Designing a minibinder for a Bacteroidota cupin

The target is a cupin from Bacteroidota, possibly one domain of a larger protein: MFAKHSSEGYTEIIEGIRIKTLCYNDSVLMSEFLLEKGAILPEHSHPNIQTGYLIRGSIRLYINDIARELVPGDSWCIQKDLKHRAEILEDSVAIEVFSPMREDYLKYVYDFDIVNDSKEE

The starting binder is an 89-residue minibinder: NVNLTPGERERTKRRIRELLARIKVLGQRMERAARDGSPEAKRAYAEYRAAALAAFAELRAILDRVGHDPDFRRYVEAFDLLGRRYGLN

Here is the predicted structure of the unmutated complex.
């Protein structure tokens, strides 16, 4: 599956936080987050393991209450069910990958090309 | 053409895309479970198929209302393809 870059298709899920689901299959899901300076990602957890990569900006990420300030090029891994939250220090872009695939993020799919998937294998 | 506001049209397309994506994922899970063939995988296959049929039925109901509109044609084509590929029609 391929997803072409586009400025369209982002959904605001919380004030200053927008998401787009980029690509996925039955095992993993990748989303992109656009994060405005001053936004707060409230504390939450999920059964999916999450990895992330900061493309641009600066965030303070709390995993099980342990804080780290992240800059572009930094990455993280959050084990299943660990609580986490974030403070957005500068306008930021992050990529996050979930395993197992995060079903509640399928509503943020924008790009759809089912015909190209017929070539898989 | 259906008589939808721009907002209604966008919300309808978003739900269609979500259902298509869900059916695709469930279909892939069905294929993996069928290859496994264990007793656990056979139970999982039945659960995935039931969920796929439910999503397919919801999507059919939407497309019965809007699928004649050219703006939705590619979604009708995708619906038909998934139905044939996973035996849901």

All structures and binding outcomes here are computational predictions, and none has been measured.

Design 1. What does A78V, in the binder's third helix, do? Prediction: the modelled interface improves, and V78 is carried forward. Like alanine, valine rests against the target's F112 and I114, and its extra methyl groups probably fill this hydrophobic patch better. On the first helix, binder R17 now reaches target F112, and binder A21 meets target L106 and V109.

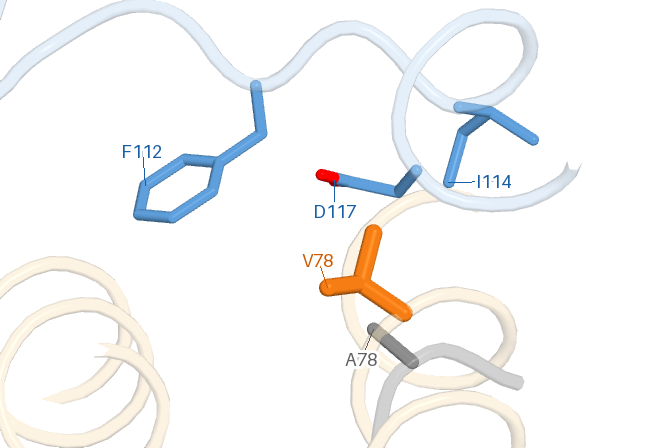
A78V beside target F112, I114 and D117, with the old side chain gray, the new one orange and the target's residues blue. Throughout, dashed lines are the polar contacts of just the one model drawn; the description keeps to bonds found in a majority of the models.

Design 2. How does R74K, also in the third helix, compare? Prediction: it ranks about level with the best design so far and is not kept. Arginine forms a salt bridge with target D111, hydrogen-bonds to the backbone of F112 and touches I114. Lysine only grazes F112, so those particular contacts seem dispensable, at least while the positive charge remains.

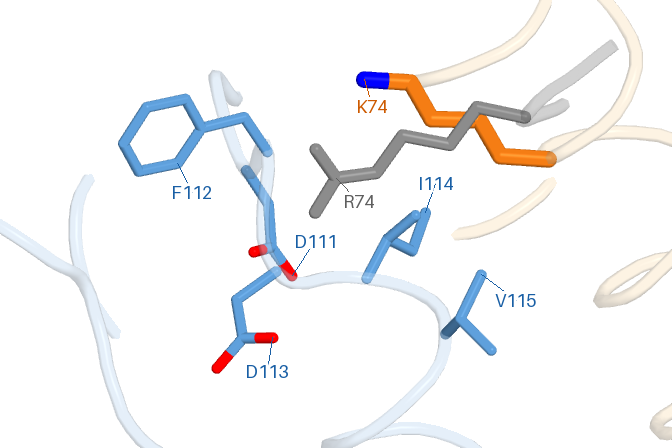
R74K with target D111, F112, D113 and I114.

Design 3. What happens when R17E, A21W and R85H go in together? Prediction: a large loss, with no reliable placement of the binder. Binder R17 had hydrogen-bonded to the target's V109 backbone, A21 had nestled against Y24, L106 and V109, and R85 had paired with E120. Tryptophan may be too big for alanine's space, but the charge changes could also be responsible.

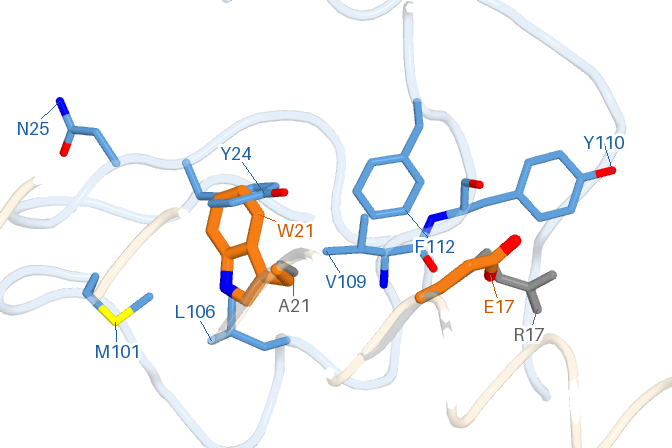
A21W and R17E laid onto the earlier design's pose, near target Y24, L106, V109 and F112.

Design 4. And the combination of R29N, R84Y and R85K? Prediction: it comes out far behind, and the model cannot dock it with confidence. Binder R29 had a salt bridge with target E103 and R85 had one with E120, while R84 had no lasting contact. Lysine keeps its charge and asparagine does not, which makes R29N a suspect, though this design cannot separate the three.

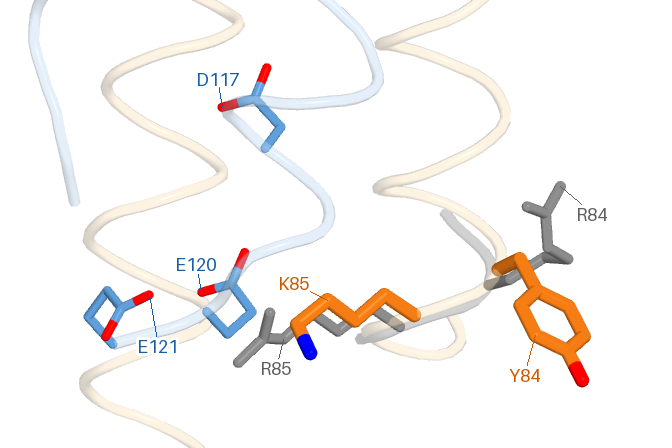
R85K and R84Y near target D117, E120 and E121.

Design 5. What comes of E18I, in the first helix? Prediction: the modelled interface deteriorates sharply. Both side chains lie against target K107, but only glutamate complements its charge. Nearby, binder R17 loses its hydrogen bond to the target's V109 backbone and its contact with F112, while binder A21 leaves L106. The acid may help seat this part of the helix.

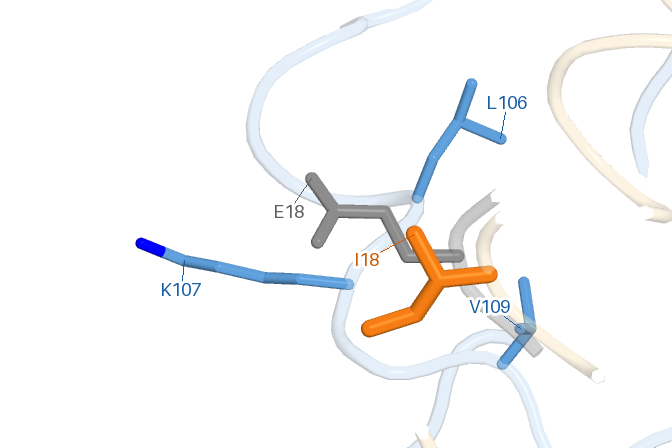
E18I with target L106, K107 and V109.

Design 6. How do R17K, R32F and L81R fare as a set? Prediction: they rank far worse, leaving the binder's position uncertain. Binder R17 had engaged target V109, Y110 and F112, R32 had a salt bridge with D26, and L81 lay against D117 and S118. Phenylalanine cannot replace that salt bridge, but the blame may be shared.

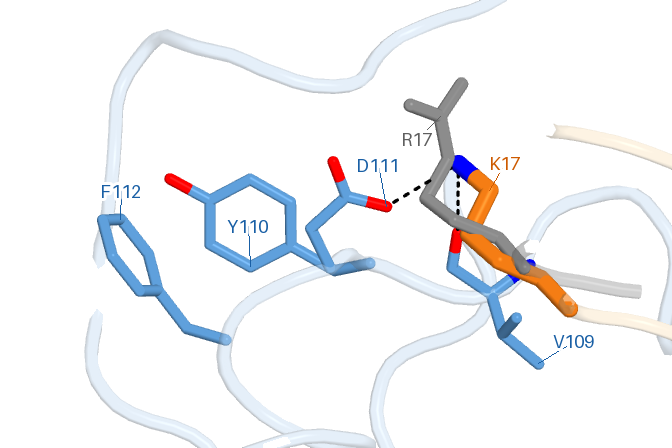
R17K beside target V109, Y110, D111 and F112.

Design 7. Does L81I alone make a difference? Prediction: it is harmless but brings no gain, so leucine stays. Leucine sits against target D117 and S118, whereas isoleucine just brushes I114 and S118. That looser fit costs little, suggesting that the interface does not depend on leucine's exact shape here.

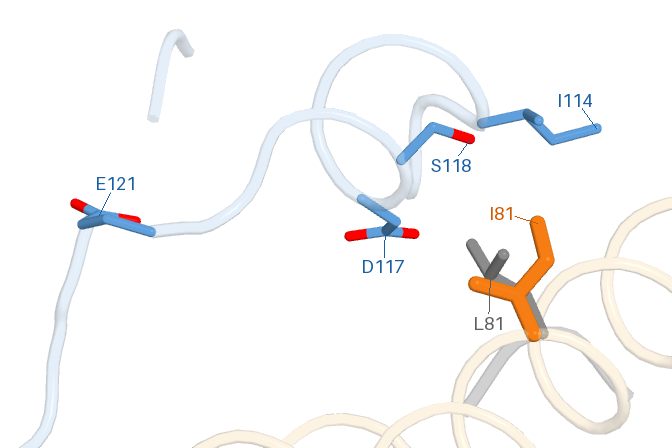
L81I among target I114, D117, S118 and E121.

Design 8. What about V78M? Prediction: the ranking hardly moves, and valine is retained. Methionine keeps the contacts with target F112 and I114 and stretches on to D117, while binder A21 loses touch with target V109. The patch appears to reward something larger than alanine, with no further return on length beyond valine.

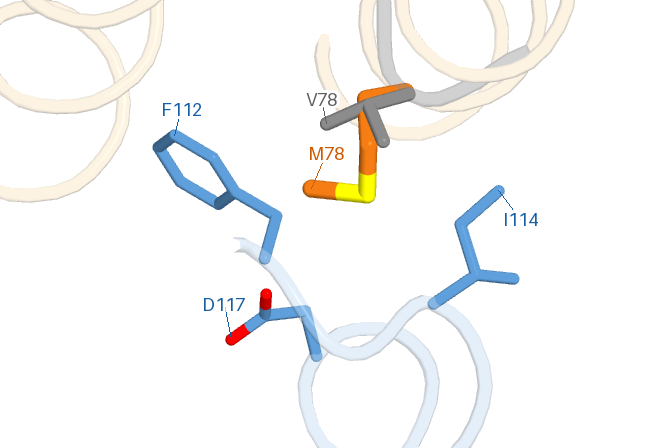
V78M with target F112, I114 and D117.

Design 9. What is the effect of Y75F, in the third helix? Prediction: a gain, making this the best design so far. Tyrosine had no consistent target contact, but phenylalanine settles against target F112, perhaps because a ring without the hydroxyl is easier to bury. Binder R74 switches its salt bridge from target D111 to D113 and also leans on F112. Binder L82 meets target I114, although A21 gives up L106.

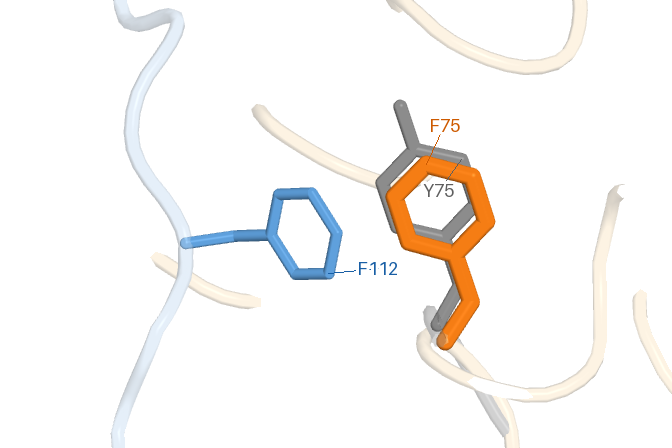
Y75F next to target F112.

Design 10. Where does R14L, in the first helix, land? Prediction: far behind the best design so far. Arginine only skims target T11, and leucine skims T11 and K107, so the local contacts explain little. The third helix offers a possible reason: binder F75 loses target F112, and R74 trades its side-on contact with F112 and its D113 salt bridge for a hydrogen bond to the F112 backbone.

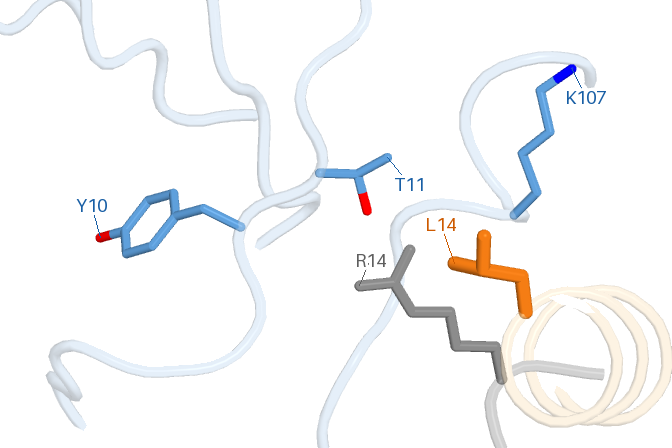
R14L near target Y10, T11 and K107.

Design 11. How does the binder respond to K24F, in the first helix? Prediction: it ranks much the same, and the substitution is not adopted. Lysine hydrogen-bonds to target Y24 and forms a salt bridge with D117. Phenylalanine instead lies among target M1, Y24 and I114, while binder R74 loses its hold on F112 and D113. The new hydrophobic contacts seem roughly to offset what is lost.

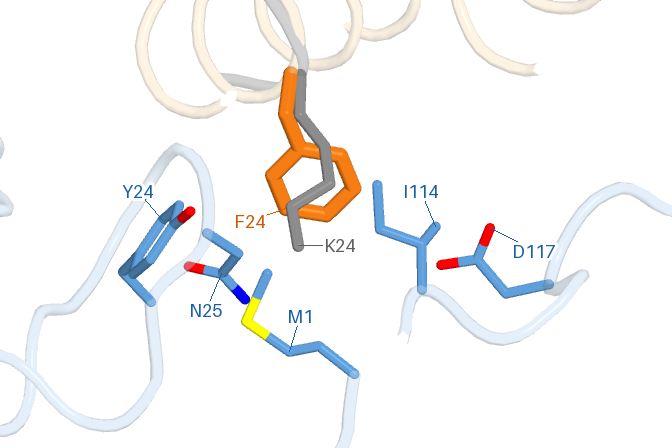
K24F with target M1, Y24, I114 and D117.

Design 12. What does R74L do? Prediction: it is very harmful, and no dependable complex emerges. Arginine had rested on target F112 and paired with D113. Since lysine was tolerated on an earlier background, a long, positively charged side chain probably suits this acidic loop, even if a particular salt bridge is optional.

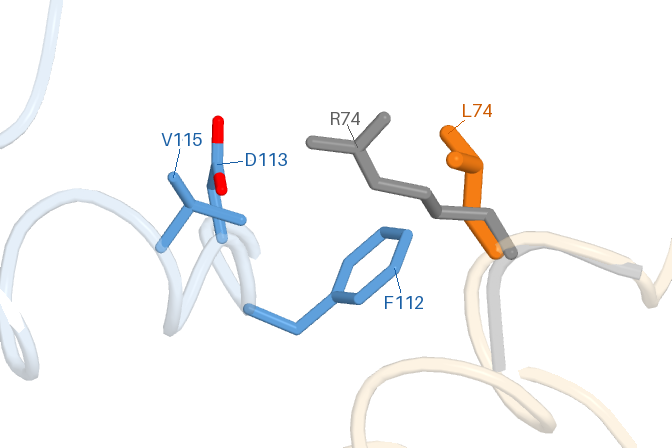
R74L laid onto the earlier design's pose, by target F112, D113 and V115.

Design 13. What follows from R17A? Prediction: the design ranks worse. Arginine spreads across target V109, Y110 and F112, whereas alanine touches only D111. Binder E10 and R14 pick up target Y110 and G9 respectively, but binder K24 no longer lies against target Y24, and L82 leaves I114. On this background, the new contacts apparently do not repay the lost ones.

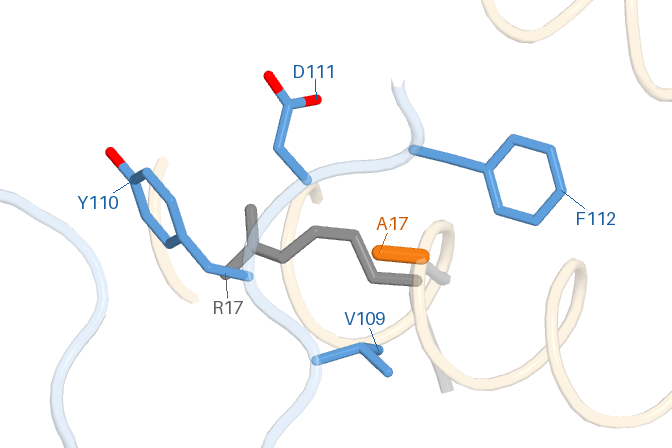
R17A with target V109, Y110, D111 and F112.

Design 14. And R29A, further along the first helix? Prediction: a steep loss, with the model unsure where the binder sits. Alanine has neither the reach nor the charge for arginine's salt bridge with target E103. As the only substitution, it points to that pairing as an anchor, and it could account for the result of design 4.

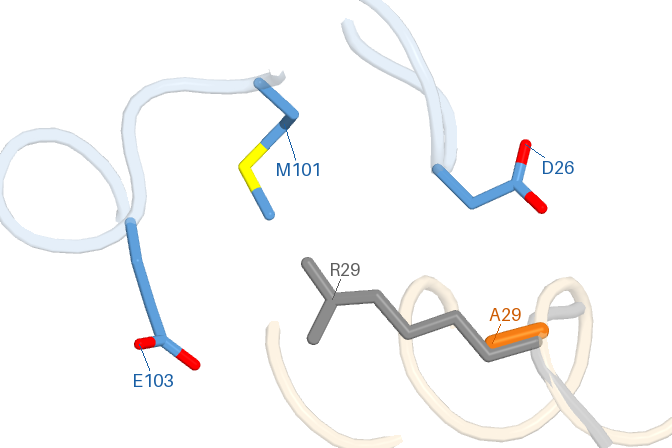
R29A near target D26, M101 and E103.

Design 15. How does A21Y turn out? Prediction: the modelled interface deteriorates badly, and no convincing binding mode is found. Alanine fits closely against target Y24 and V109, where a large ring would probably push the helix away. The tryptophan in design 3 is consistent with this shortage of room.

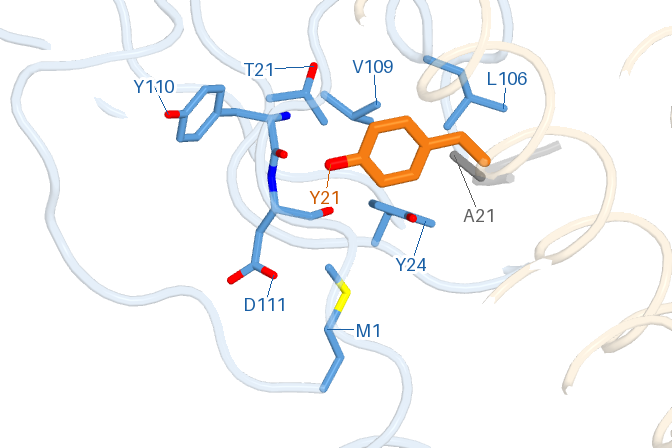
A21Y laid onto the earlier design's pose, among target Y24, L106, V109 and Y110.

Design 16. What do V25F, F75S and L82V do in combination? Prediction: they rank far worse, without a settled docking position. Binder V25 had fitted against target Y24, D26 and M101, F75 against F112, and L82 against I114. Crowding at position 25 and lost hydrophobic surface at the other two are both plausible, and none is tested alone.

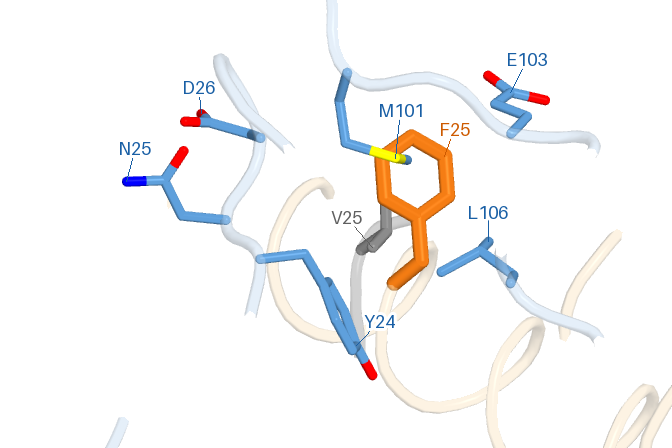
V25F beside target Y24, D26, M101 and L106.

Design 17. What is the result of R22S, V78A and R85Y? Prediction: another large loss, with the binder's placement unresolved. Binder R22 had lightly touched target L106, V78 covered F112 and I114, and R85 lay against S118. V78A undoes the gain of design 1, but the starting binder docked with alanine there, so the other substitutions probably contribute.

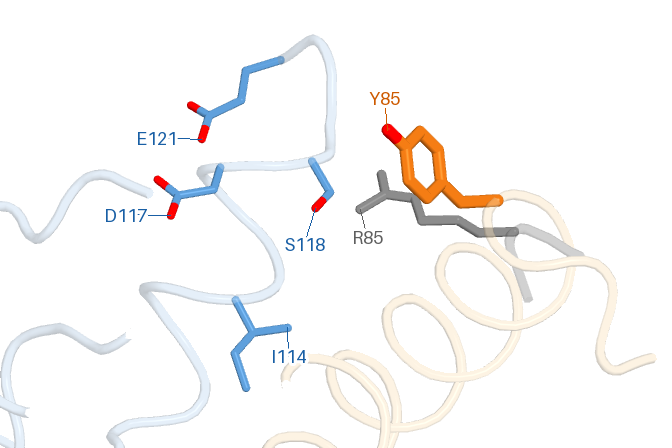
R85Y near target I114, D117, S118 and E121.

Design 18. What if R17A, K24F and L81E are combined? Prediction: this comes out ahead, and all three are carried forward. Binder A17 keeps only target F112 of arginine's partners, F24 swaps lysine's polar bonds for a seat among M1, Y24 and I114, and E81 touches V115 where leucine touched I114. Binder L82 also moves to target V115, R22 meets L106 and R14 meets G9, while L20 leaves F112 and V78 leaves I114.

Alone, R17A was a predicted loss and K24F was neutral. L81E has no separate test, so the gain could come from it or from the way the three fit together.

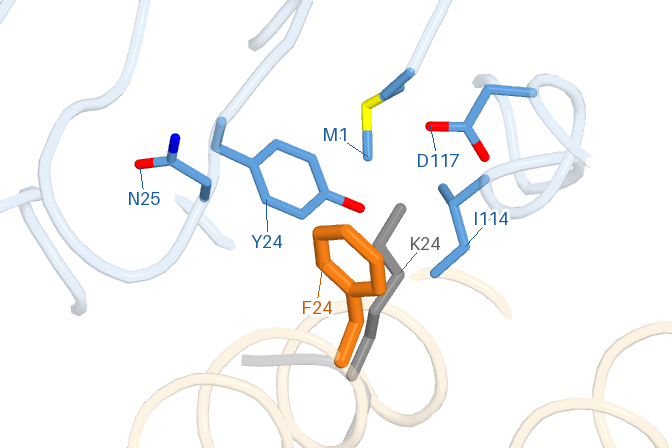
K24F, one of this design's substitutions, with target M1, Y24, I114 and D117.

Design 19. How do R22K, R29F and R32H perform together? Prediction: they fall far behind, and the binder adopts a different pose. The arginines had contacted target L106, E103, and D26 with S27, respectively. Now binder K22 lies by target T11, E12 and I13, F29 by I13, P42 and H44, and H32 by E43 and H44. Losing the salt bridges to E103 and D26 probably releases the helix from its original site.

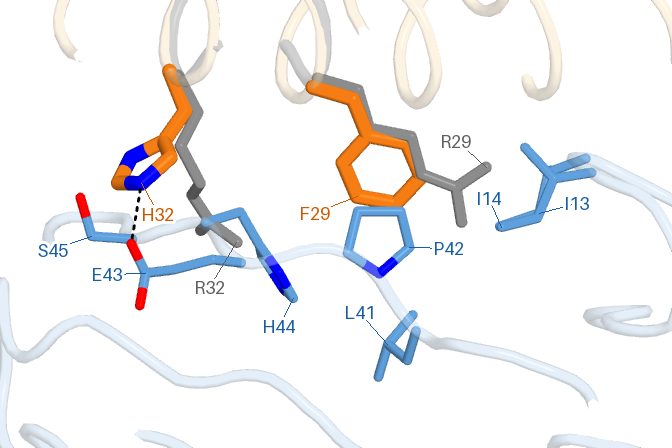
R29F and R32H, with the old binder laid onto the new pose, near target I13, P42, E43 and H44.

The best design overall is design 18, which carries R17A, K24F, Y75F, A78V and L81E. Its interface is confidently modelled, and it ranks far better than the start in the prediction.

Its sequence is: NVNLTPGERERTKRRIAELLARIFVLGQRMERAARDGSPEAKRAYAEYRAAALAAFAELRAILDRVGHDPDFRRFVEVFDELGRRYGLN

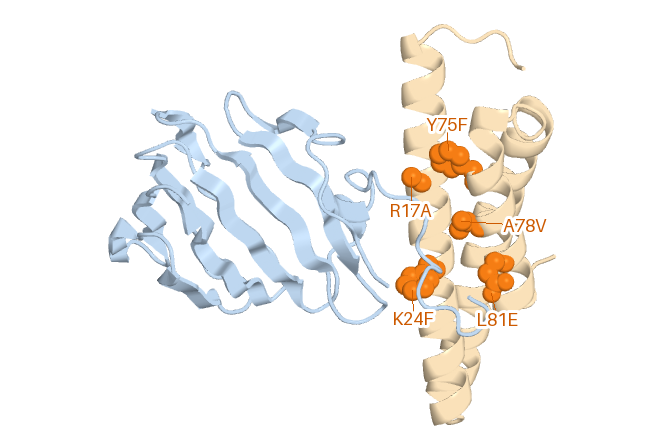
The whole final complex, with the target pale blue, the binder pale orange and the side chains that differ from the start shown as orange spheres.

So what does this target want from a binder? On the first helix, the predictions favor arginine at position 29, paired with target E103. Binder R32 bridges to target D26 and also looks worth keeping, though it was only changed alongside other residues. Position 21 should stay small against target Y24 and V109, with V25 beside it on Y24, D26 and M101. Binder E18, by target K107, and R14, by G9 and T11, each outperform the hydrophobic replacement tried.

On the third helix, the predictions favor hydrophobic cover for target F112: phenylalanine at binder position 75, and valine or methionine at 78. Next to them, position 74 seems to need a positive charge facing the target's acidic loop.

Other positions depend on context. Binder position 24 accepts lysine or phenylalanine, and A17 is favored only in the company of F24 and E81. The changes the predictions warn against most clearly are a large ring at 21, stripping the charge from 29 or 74, and putting an aliphatic side chain in place of R14 or E18.